# Fitting a nanobody to a BrnT family toxin

A phenylalanine on one strand of the target, a bacterial BrnT family toxin, offered an aromatic surface between a loop and a helix. The starting binder was a nanobody that sat across all three features.

Target sequence: MEFEWDEPRNELNIQKHGVSFLSAARVFDGPVFTVIENRKDYGEIRYISIGKVEVTELYVVYAVRNRRLRIISARRANRNERRKYREIFP

Starting nanobody: EVQLVESGGGLVQAGGSLGLSCSASGLTLEGKDSGWYRQAPGKQREFVARIFLEGITFYADTVKGRFTISRDNAKNTVYLQMNSLKPEDTAVYYCSSLETIDTEYWGQGTLVTVSS

The predicted pose of the binder on its target:
């Protein structure tokens, strides 16, 4: 699985959320669940995957382009999102 | 009204193969995260496999290399191909599809019995 991102956006995400896009990409080394992001019209479909890196659940926003995942933002999952992850992958 | 309907369950000898189908109505499966779970008598429901996009699939360690999840978007159907079946694969198999974080649909289940 190949990933890409805008490096200035990665730097901003680290500053804002304490999460690098490299770290976020690692959630795809294990099981994730995914939904479509319905909050905004971006002109392309955006996805939200919830997955785990070590002991931390991450919320990763991305688009799929030419068989690559373009990471747009990432943050730690909130309580509801962590509960859902444990439901789907008990 | 959303419905997920599993089919293809039955009795099969250990070492055999069985294909399950999950057909959806009222919900388009393309682009959605869908999966299979199973529940054996007296046990908790167990994750089996999930599919999101073509090529983005996840499997429980207990079924890796033996089971394959796939989707046919034209038929609006998710499949589970089960090979090299073992008696411990005996369970009711459930299909699910996730529309939003808070909205997940489930089928009624199909029984798979693997005899030794």
């Amino acid at each position: 699985m190949e990933f890409e991102w805008d490096e200035p956006r990665n730097e901003l995400n680290i500053q804002k959320h304490g999460v690098s896009f490299l770290s976020a990409a690692r959630v795809f080394d294990g099981p994730v669940f995914t939904v479509i992001e319905n909050r905004k019209d971006y002109g392309e479909i955006r996805y939200i995957s919830i997955g785990k890196v070590e002991v931390t659940e991450l919320y990763v926003v991305y688009a799929v382009r030419n068989r690559r995942l373009r990471i747009i933002s990432a943050r730690r999952a909130n309580r509801n999102e962590r509960r859902k992850y444990r439901e789907i992958f008990p | 009204e959303v419905q997920l309907v599993e089919s293809g369950g039955g009795l099969v000898q250990a070492g055999g193969s069985l294909g399950l189908s999950c057909s959806a109505s009222g919900l388009t499966l393309e682009g959605k995260d869908s999966g299979w779970y199973r529940q054996a008598p007296g046990k908790q429901r167990e994750f089996v496999a999930r599919i999101f996009l073509e090529g983005i699939t996840f499997y429980a360690d207990t079924v890796k290399g033996r089971f394959t999840i796939s989707r046919d978007n034209a038929k609006n159907t998710v499949y589970l191909q089960m090979n090299s079946l073992k008696p411990e694969d005996t369970a009711v198999y459930y299909c699910s599809s996730l529309e939003t974080i808070d909205t997940e649909y489930w089928g009624q289940g199909t029984l798979v019995t693997v005899s030794s």

A structure prediction model supplied every structure and outcome here, and nothing was measured. Numbering ran sequentially along each chain, without an antibody scheme. Each mutant was built on the incumbent, the best design so far, and compared with it. Replacements were always in the nanobody, within its binding loops (CDR1 to CDR3), and the residues they touched were the target's.

## 1. Positions 31 and 55

The first mutant had leucine in place of Gly31 (CDR1), which grazed target Ile36 and Tyr47, and proline in place of Gly55 (CDR2), which had no lasting contact. The calculation favored it, and it became the incumbent. Leu31 packed against Ile36, while Pro55 stayed clear. Added hydrophobic contact, a stiffer loop or both may have helped.

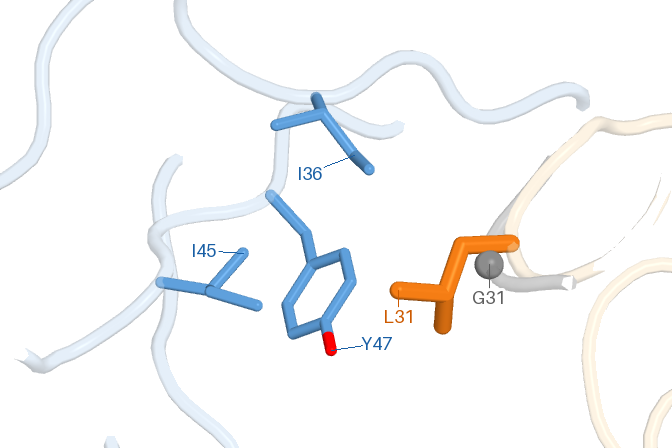
Leucine in place of Gly31 near target Ile36, Ile45 and Tyr47, with the old side chain gray, the new one orange and target residues blue. The close-ups each come from a single predicted structure, whose polar contacts are dashed; some don't hold up in repeat predictions, and the text doesn't count them.

## 2. Positions 31, 58 and 102

Isoleucine went in place of Leu31, which touched Ile36; tyrosine in place of Phe58 (CDR2), which covered the target's Gly30–Val32 loop; and serine in place of Asp102 (CDR3), which hydrogen-bonded to Asn80. This mutant was less likely to bind, by the model. Ile31 kept its contact, Tyr58 traded Gly30 for Phe89, and Ser102 lost hold. No single cause stood out.

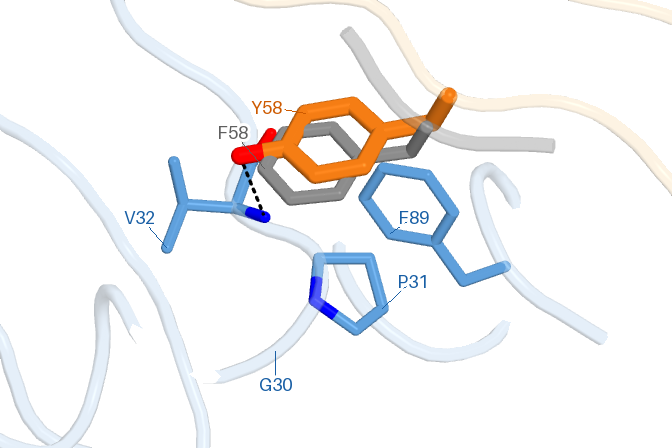
Tyrosine in place of Phe58, beside target Gly30, Pro31, Val32 and Phe89.

## 3. Positions 33, 52 and 99

The nanobody's Asp33 (CDR1) lay against target Phe33 and hydrogen-bonded to the Thr34 backbone; its Phe52 (CDR2) touched Thr34 and Tyr47; its Glu99 (CDR3) brushed Val35. Tyrosine, glutamate and leucine took their respective places. The calculation strongly disfavored the result and found no reliable pose. Crowding at 33 or charge on a hydrophobic contact at 52 could have been responsible.

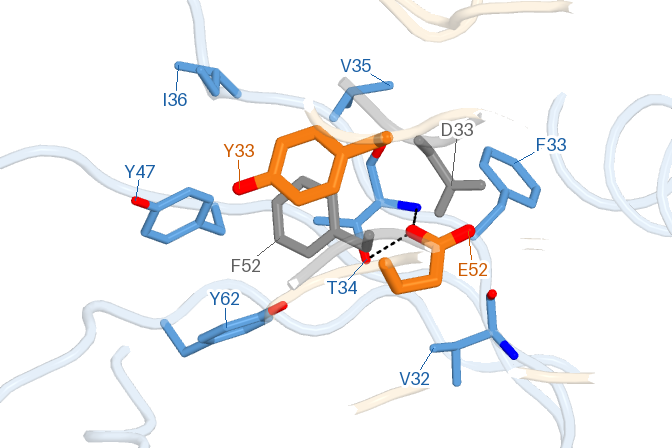
Tyrosine in place of Asp33 and glutamate in place of Phe52, near target Phe33, Thr34 and Tyr47.

## 4. Positions 33 and 58

Asparagine in place of Asp33, on the target strand, came with glutamate in place of Phe58, on the target loop. Together they were predicted to impair binding greatly. Asn33 kept the backbone bond but left target Phe33. Glu58 bonded to the Val32 backbone, which perhaps could not repay losing a ring and putting charge beside Pro31 and Phe89.

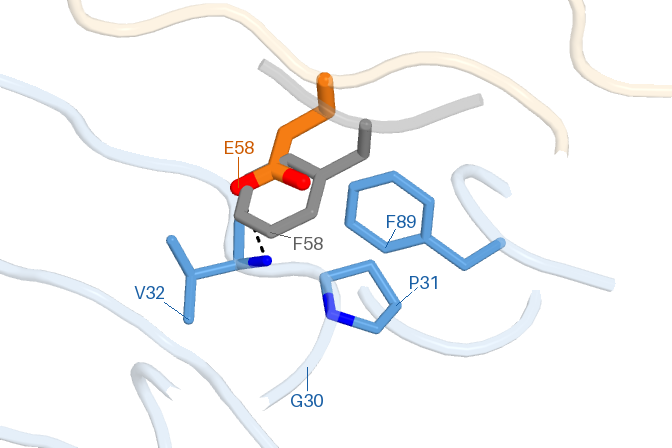
Glutamate in place of Phe58, beside target Pro31, Val32 and Phe89.

## 5. Positions 58, 98 and 104

This mutant carried tyrosine in place of loop-covering Phe58; proline in place of Leu98 (CDR3), which touched target Phe33 and Val35; and tyrosine in place of Glu104 (CDR3), which formed a salt bridge with Lys84. By the model, it was far less likely to bind. No dependable pose emerged. Proline may have distorted CDR3, and tyrosine could not supply the lost charge.

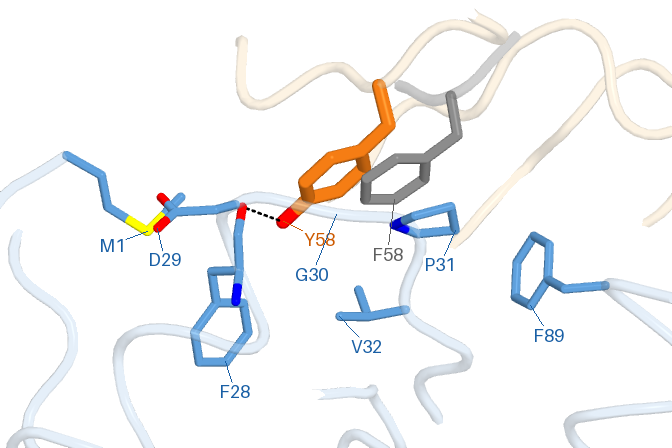
Tyrosine in place of Phe58, near target Phe28, Pro31, Val32 and Phe89.

## 6. Positions 58, 98 and 101

Alanine stood in place of Phe58 at the target loop, arginine in place of Leu98 at the strand, and tyrosine in place of Ile101 (CDR3), which touched Val35 and Lys84. The combination was heavily disfavored by the calculation, which could not place it confidently. Removing a ring while bringing charge and bulk to a hydrophobic patch probably spoiled the fit.

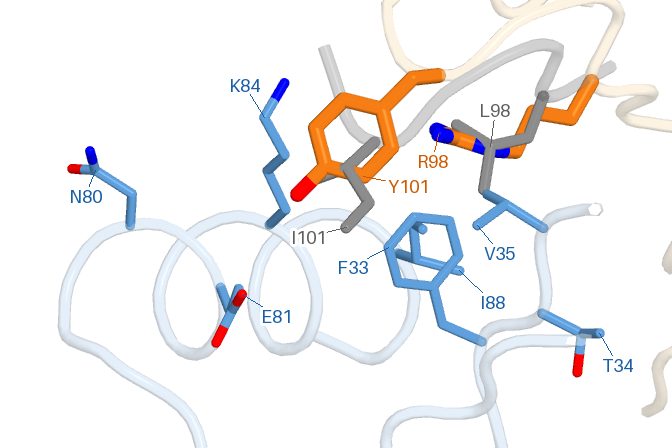
Tyrosine in place of Ile101 and arginine in place of Leu98, near target Phe33, Val35 and Lys84.

## 7. Positions 31 and 101

Tryptophan went in place of Leu31, beside target Ile36, and tyrosine in place of Ile101, beside Val35 and Lys84. The model predicted a large impairment of binding. Yet Trp31 added Ile45 and Tyr47, and Tyr101 reached target Phe33 and Glu81 while leaving Lys84. The contacts did not explain the outcome.

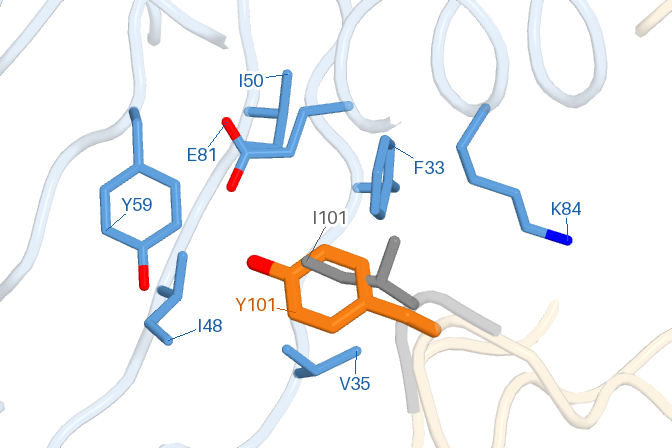
Tyrosine in place of Ile101, near target Phe33, Val35, Glu81 and Lys84.

## 8. Positions 52, 98 and 102

The replacements were tyrosine in place of Phe52 (on Thr34 and Tyr47), isoleucine in place of Leu98 (on Phe33 and Val35) and lysine in place of Asp102 (bonded to Asn80). Binding became much less likely, by the model. Tyr52 gained a hydrogen bond to Tyr62 and Ile98 reached Ile88, but Lys102 found no partner and the nanobody's Ile101 left Lys84. Repulsion between the lysines was one possibility.

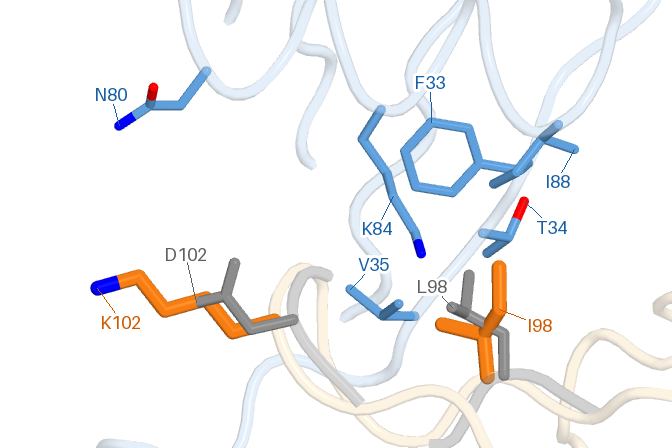
Isoleucine in place of Leu98 and lysine in place of Asp102, near target Phe33, Asn80 and Lys84.

## 9. Positions 56, 58 and 102

Leucine went in place of Ile56 (CDR2), which by now only grazed Met1; tryptophan in place of loop-covering Phe58; and isoleucine in place of Asp102, the partner of Asn80. The set was predicted to improve binding, and all three replacements entered the incumbent. Leu56 reached Phe28. Trp58 added Phe89 and a hydrogen bond to the Val32 backbone, while Ile102 merely brushed Lys84. Broader hydrophobic coverage plausibly helped, and the Asn80 bond appeared dispensable.

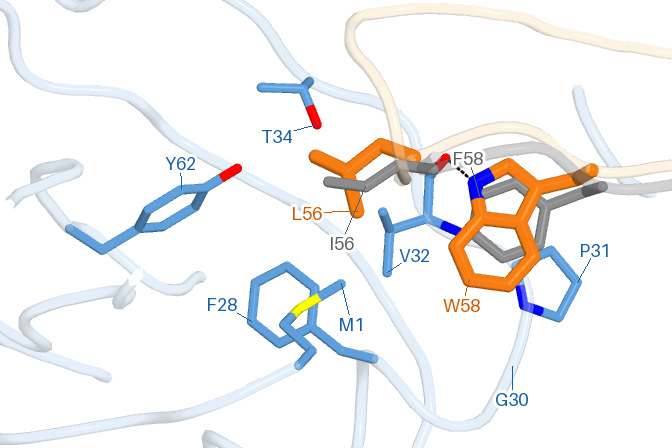
Tryptophan in place of Phe58 and leucine in place of Ile56, near target Phe28, Pro31 and Val32.

## 10. Positions 58, 98 and 102

Tyrosine stood in place of Trp58 (on the loop and Phe89), isoleucine in place of Leu98 (on Phe33, Val35 and now Ile88) and glutamine in place of Ile102 (grazing Lys84). The mutant was about as likely to bind, by the model, so the incumbent stayed. Tyr58 lost Gly30 and the backbone bond, Ile98 lost Val35, and Gln102 sat free. Keeping an aromatic at 58 and an aliphatic at 98 seemed sufficient.

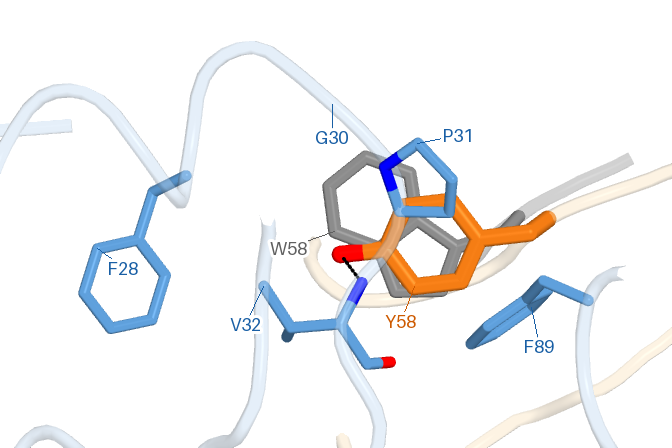
Tyrosine in place of Trp58, beside target Pro31, Val32 and Phe89.

## 11. Positions 33, 101 and 104

Glutamate went in place of strand-bonded Asp33; proline in place of Ile101, now against target Phe33, Val35, Tyr59 and Glu81; and lysine in place of Glu104, the partner of Lys84. The calculation disfavored this sharply and gave no trustworthy pose. Reversing the salt bridge's charge was one likely cost, though either other replacement could have contributed.

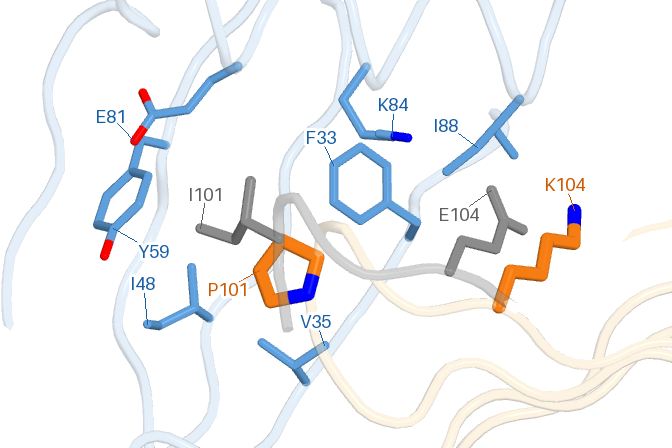
Proline in place of Ile101 and lysine in place of Glu104, near target Phe33, Val35 and Lys84.

## 12. Positions 53 and 101

Threonine in place of Leu53 (CDR2), which touched target Tyr47, accompanied leucine in place of Ile101, in the patch around Val35. Predicted binding was essentially unchanged, and neither was kept. Thr53 lost contact, while Leu101 settled on Val35 and Ile50. The patch apparently accepted a similar aliphatic side chain.

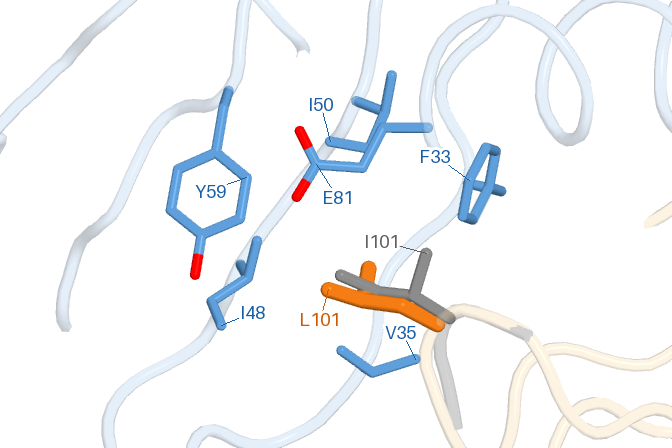
Leucine in place of Ile101, near target Phe33, Val35, Ile50 and Tyr59.

## 13. Positions 58, 102 and 104

Leucines went in place of Trp58, on the target loop, and Ile102, at the fringe of Lys84, with glutamine in place of salt-bridging Glu104. These were predicted to impair binding severely. Leu58 retained only Pro31 and Phe89, Leu102 met Asn80, and Gln104 held Lys84 by a hydrogen bond. Losing the ring, the charge or both probably mattered.

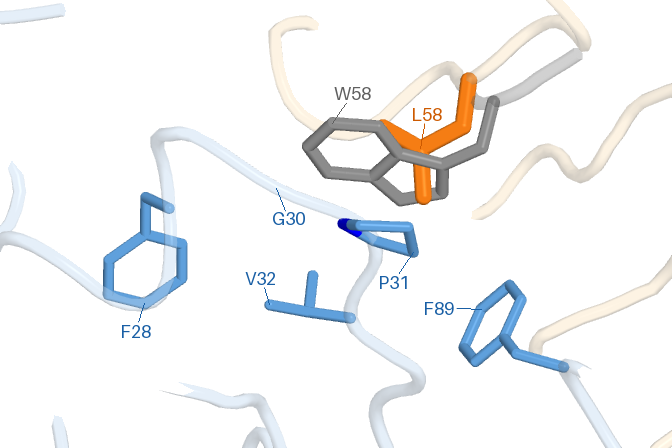
Leucine in place of Trp58, beside target Pro31, Val32 and Phe89.

## 14. Positions 33 and 98

Phenylalanine went in place of Asp33 and glutamate in place of Leu98; both old residues lay against target Phe33. The mutant was far less likely to bind, by the model, and its pose was uncertain. Phenylalanine's side chain could not hydrogen-bond, and glutamate presumably suited the hydrophobic patch poorly.

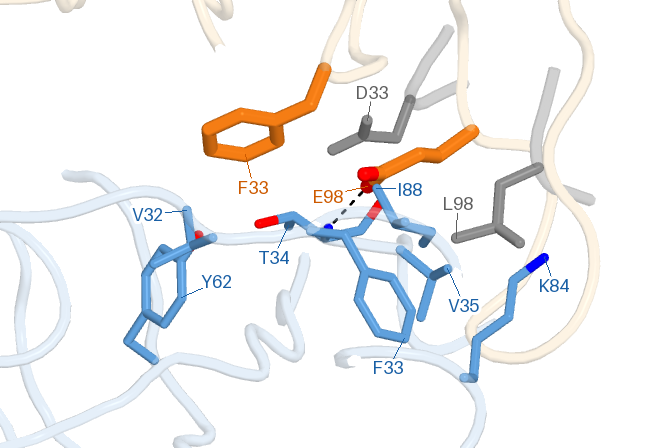
Glutamate in place of Leu98 and phenylalanine in place of Asp33, near target Phe33, Thr34 and Ile88.

## 15. Positions 31, 98 and 101

Asparagine stood in place of Leu31 (on Ile36), methionine in place of Leu98 and glycine in place of Ile101 (both on Phe33 and Val35). The calculation disfavored them by a wide margin. Asn31 still touched Ile36, but Met98 kept only target Phe33 and Gly101 scarcely reached Val35. Thinner hydrophobic packing was the likely cost.

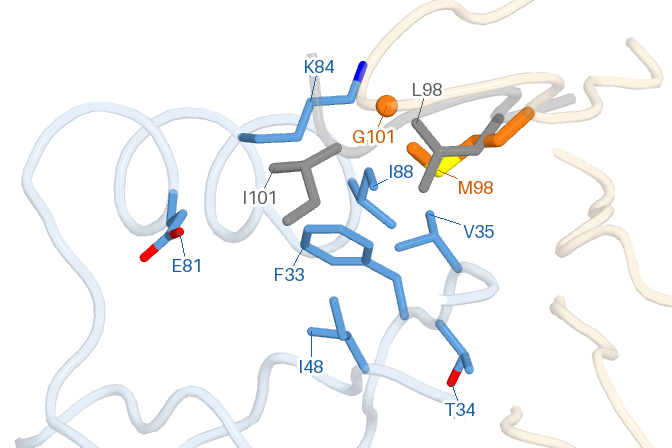
Methionine in place of Leu98 and glycine in place of Ile101, near target Phe33, Val35 and Ile88.

## 16. Positions 33, 53 and 98

This mutant had glutamate in place of Asp33 (bonded to Thr34), serine in place of Leu53 (on Tyr47) and alanine in place of Leu98 (on Phe33, Val35 and Ile88). A large loss of binding was predicted. Glu33 kept the bond, Ser53 lost contact, and Ala98 retained only target Phe33. The nanobody's Leu56 and Trp58 also loosened, so a longer acid or smaller aliphatic may have unsettled the wider fit.

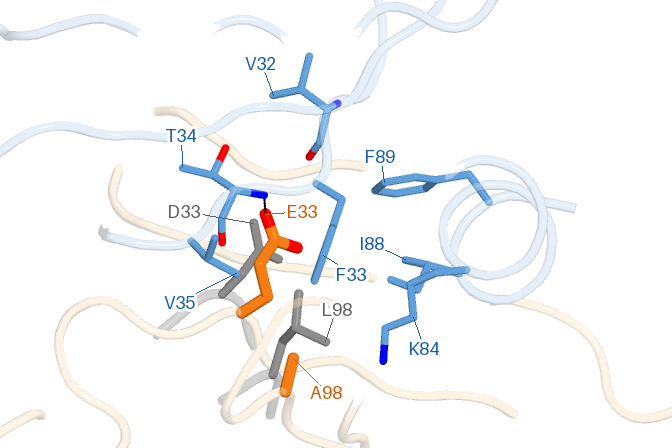
Glutamate in place of Asp33 and alanine in place of Leu98, near target Phe33, Thr34 and Ile88.

## 17. Positions 33 and 58

Valine went in place of strand-bonded Asp33, and phenylalanine in place of Trp58, which bonded to the Val32 backbone. The pair was strongly disfavored by the calculation, with no credible pose. Because earlier incumbents had carried Phe58, suspicion fell on valine, whose side chain could not hydrogen-bond.

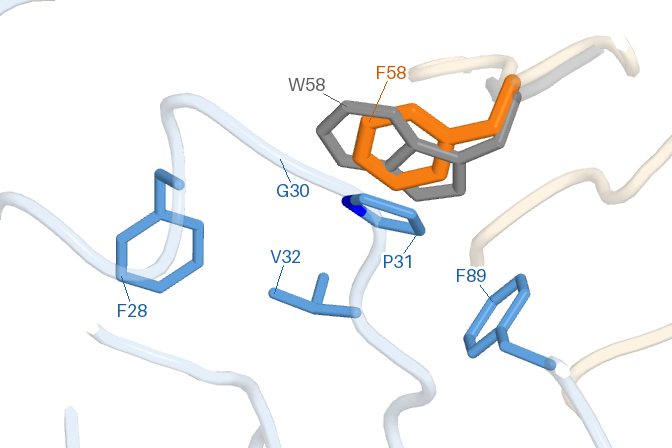
Phenylalanine in place of Trp58 near target Pro31, Val32 and Phe89, with the mutant laid onto the earlier design's pose.

## 18. Positions 57, 58 and 100

Isoleucine went in place of Thr57 (CDR2), which had no lasting contact; phenylalanine in place of loop-covering Trp58; and aspartate in place of Thr100 (CDR3), which brushed Val35. More likely to bind, by the model, this mutant became the incumbent. Phe58 kept the packing without the hydrogen bond, while Ile57 and Asp100 added no contacts. Elsewhere the nanobody gained target Pro90, but its Leu53 left Tyr47 and its Leu98 left Val35. These shifts did not clearly explain the gain.

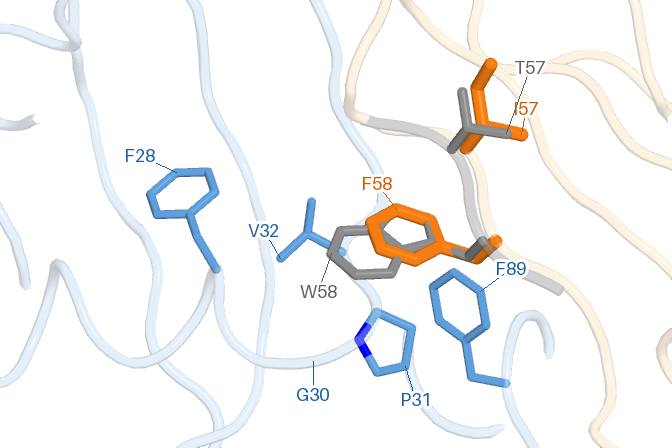
Phenylalanine in place of Trp58 and isoleucine in place of Thr57, near target Phe28, Pro31, Val32 and Phe89.

## 19. Positions 33, 56 and 98

Asparagines went in place of Asp33 (bonded to Thr34) and Leu56 (on Phe28 and Val32), with phenylalanine in place of Leu98 (on Phe33 and Ile88). They were predicted to impair binding substantially. Asn33 kept its contacts, Asn56 nearly let go, and Phe98 reached Lys84. The pose shifted, pulling the nanobody's framework Tyr37 off Ile88, perhaps because the new ring needed room.

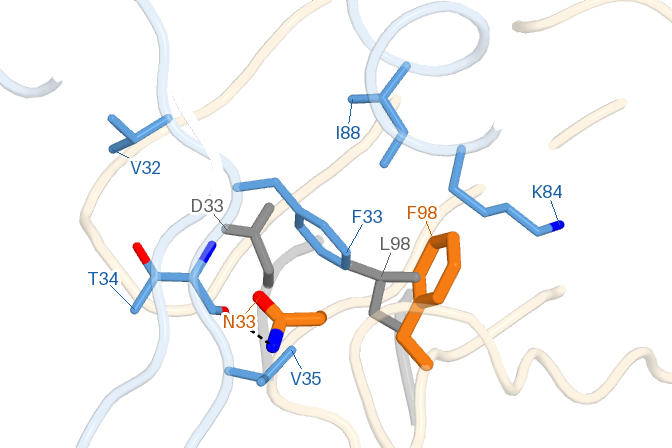
Phenylalanine in place of Leu98 and asparagine in place of Asp33, near target Phe33, Lys84 and Ile88.

## What the target wanted

Mutant 18 was the best overall, confidently modelled and far more likely to bind than the start, by the model. It carried Leu31, Pro55, Leu56, Ile57, Asp100 and Ile102, with Phe58 restored.

Final nanobody: EVQLVESGGGLVQAGGSLGLSCSASGLTLELKDSGWYRQAPGKQREFVARIFLEPLIFYADTVKGRFTISRDNAKNTVYLQMNSLKPEDTAVYYCSSLEDIITEYWGQGTLVTVSS

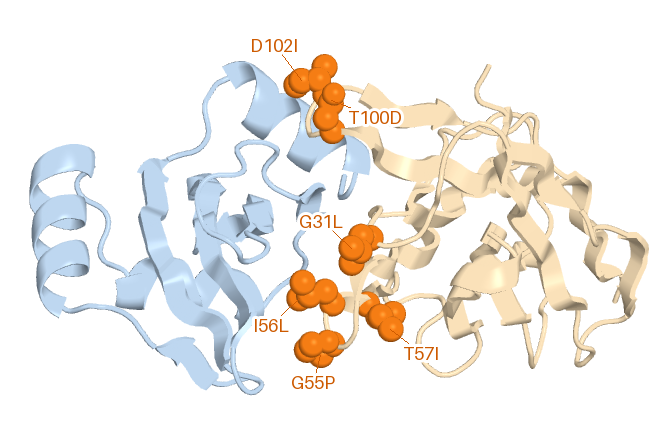
The final complex, with the target pale blue, the nanobody pale orange and side chains differing from the start as orange spheres.

Replacements always came in groups, so individual preferences remained inferences. The predictions favored keeping the nanobody's Asp33 against target Phe33 and the Thr34 backbone; every mutant lacking it fared much worse. They favored leucine or isoleucine at 98 and 101 over the patch around target Phe33, an aromatic at 58 over the Gly30–Val32 loop, and Glu104 opposite Lys84.

Around that core, the favored designs placed Leu31 on target Ile36, Leu56 on Phe28 and Phe52 on Thr34 and Tyr47. The nanobody's unvaried Tyr37, Phe47 and Arg50 held target Ile88 to Pro90. The predictions argued against charge, proline, large rings or very small residues at 98, against tyrosine, proline or glycine at 101, and against removing the ring at 58 or the negative charge at 104.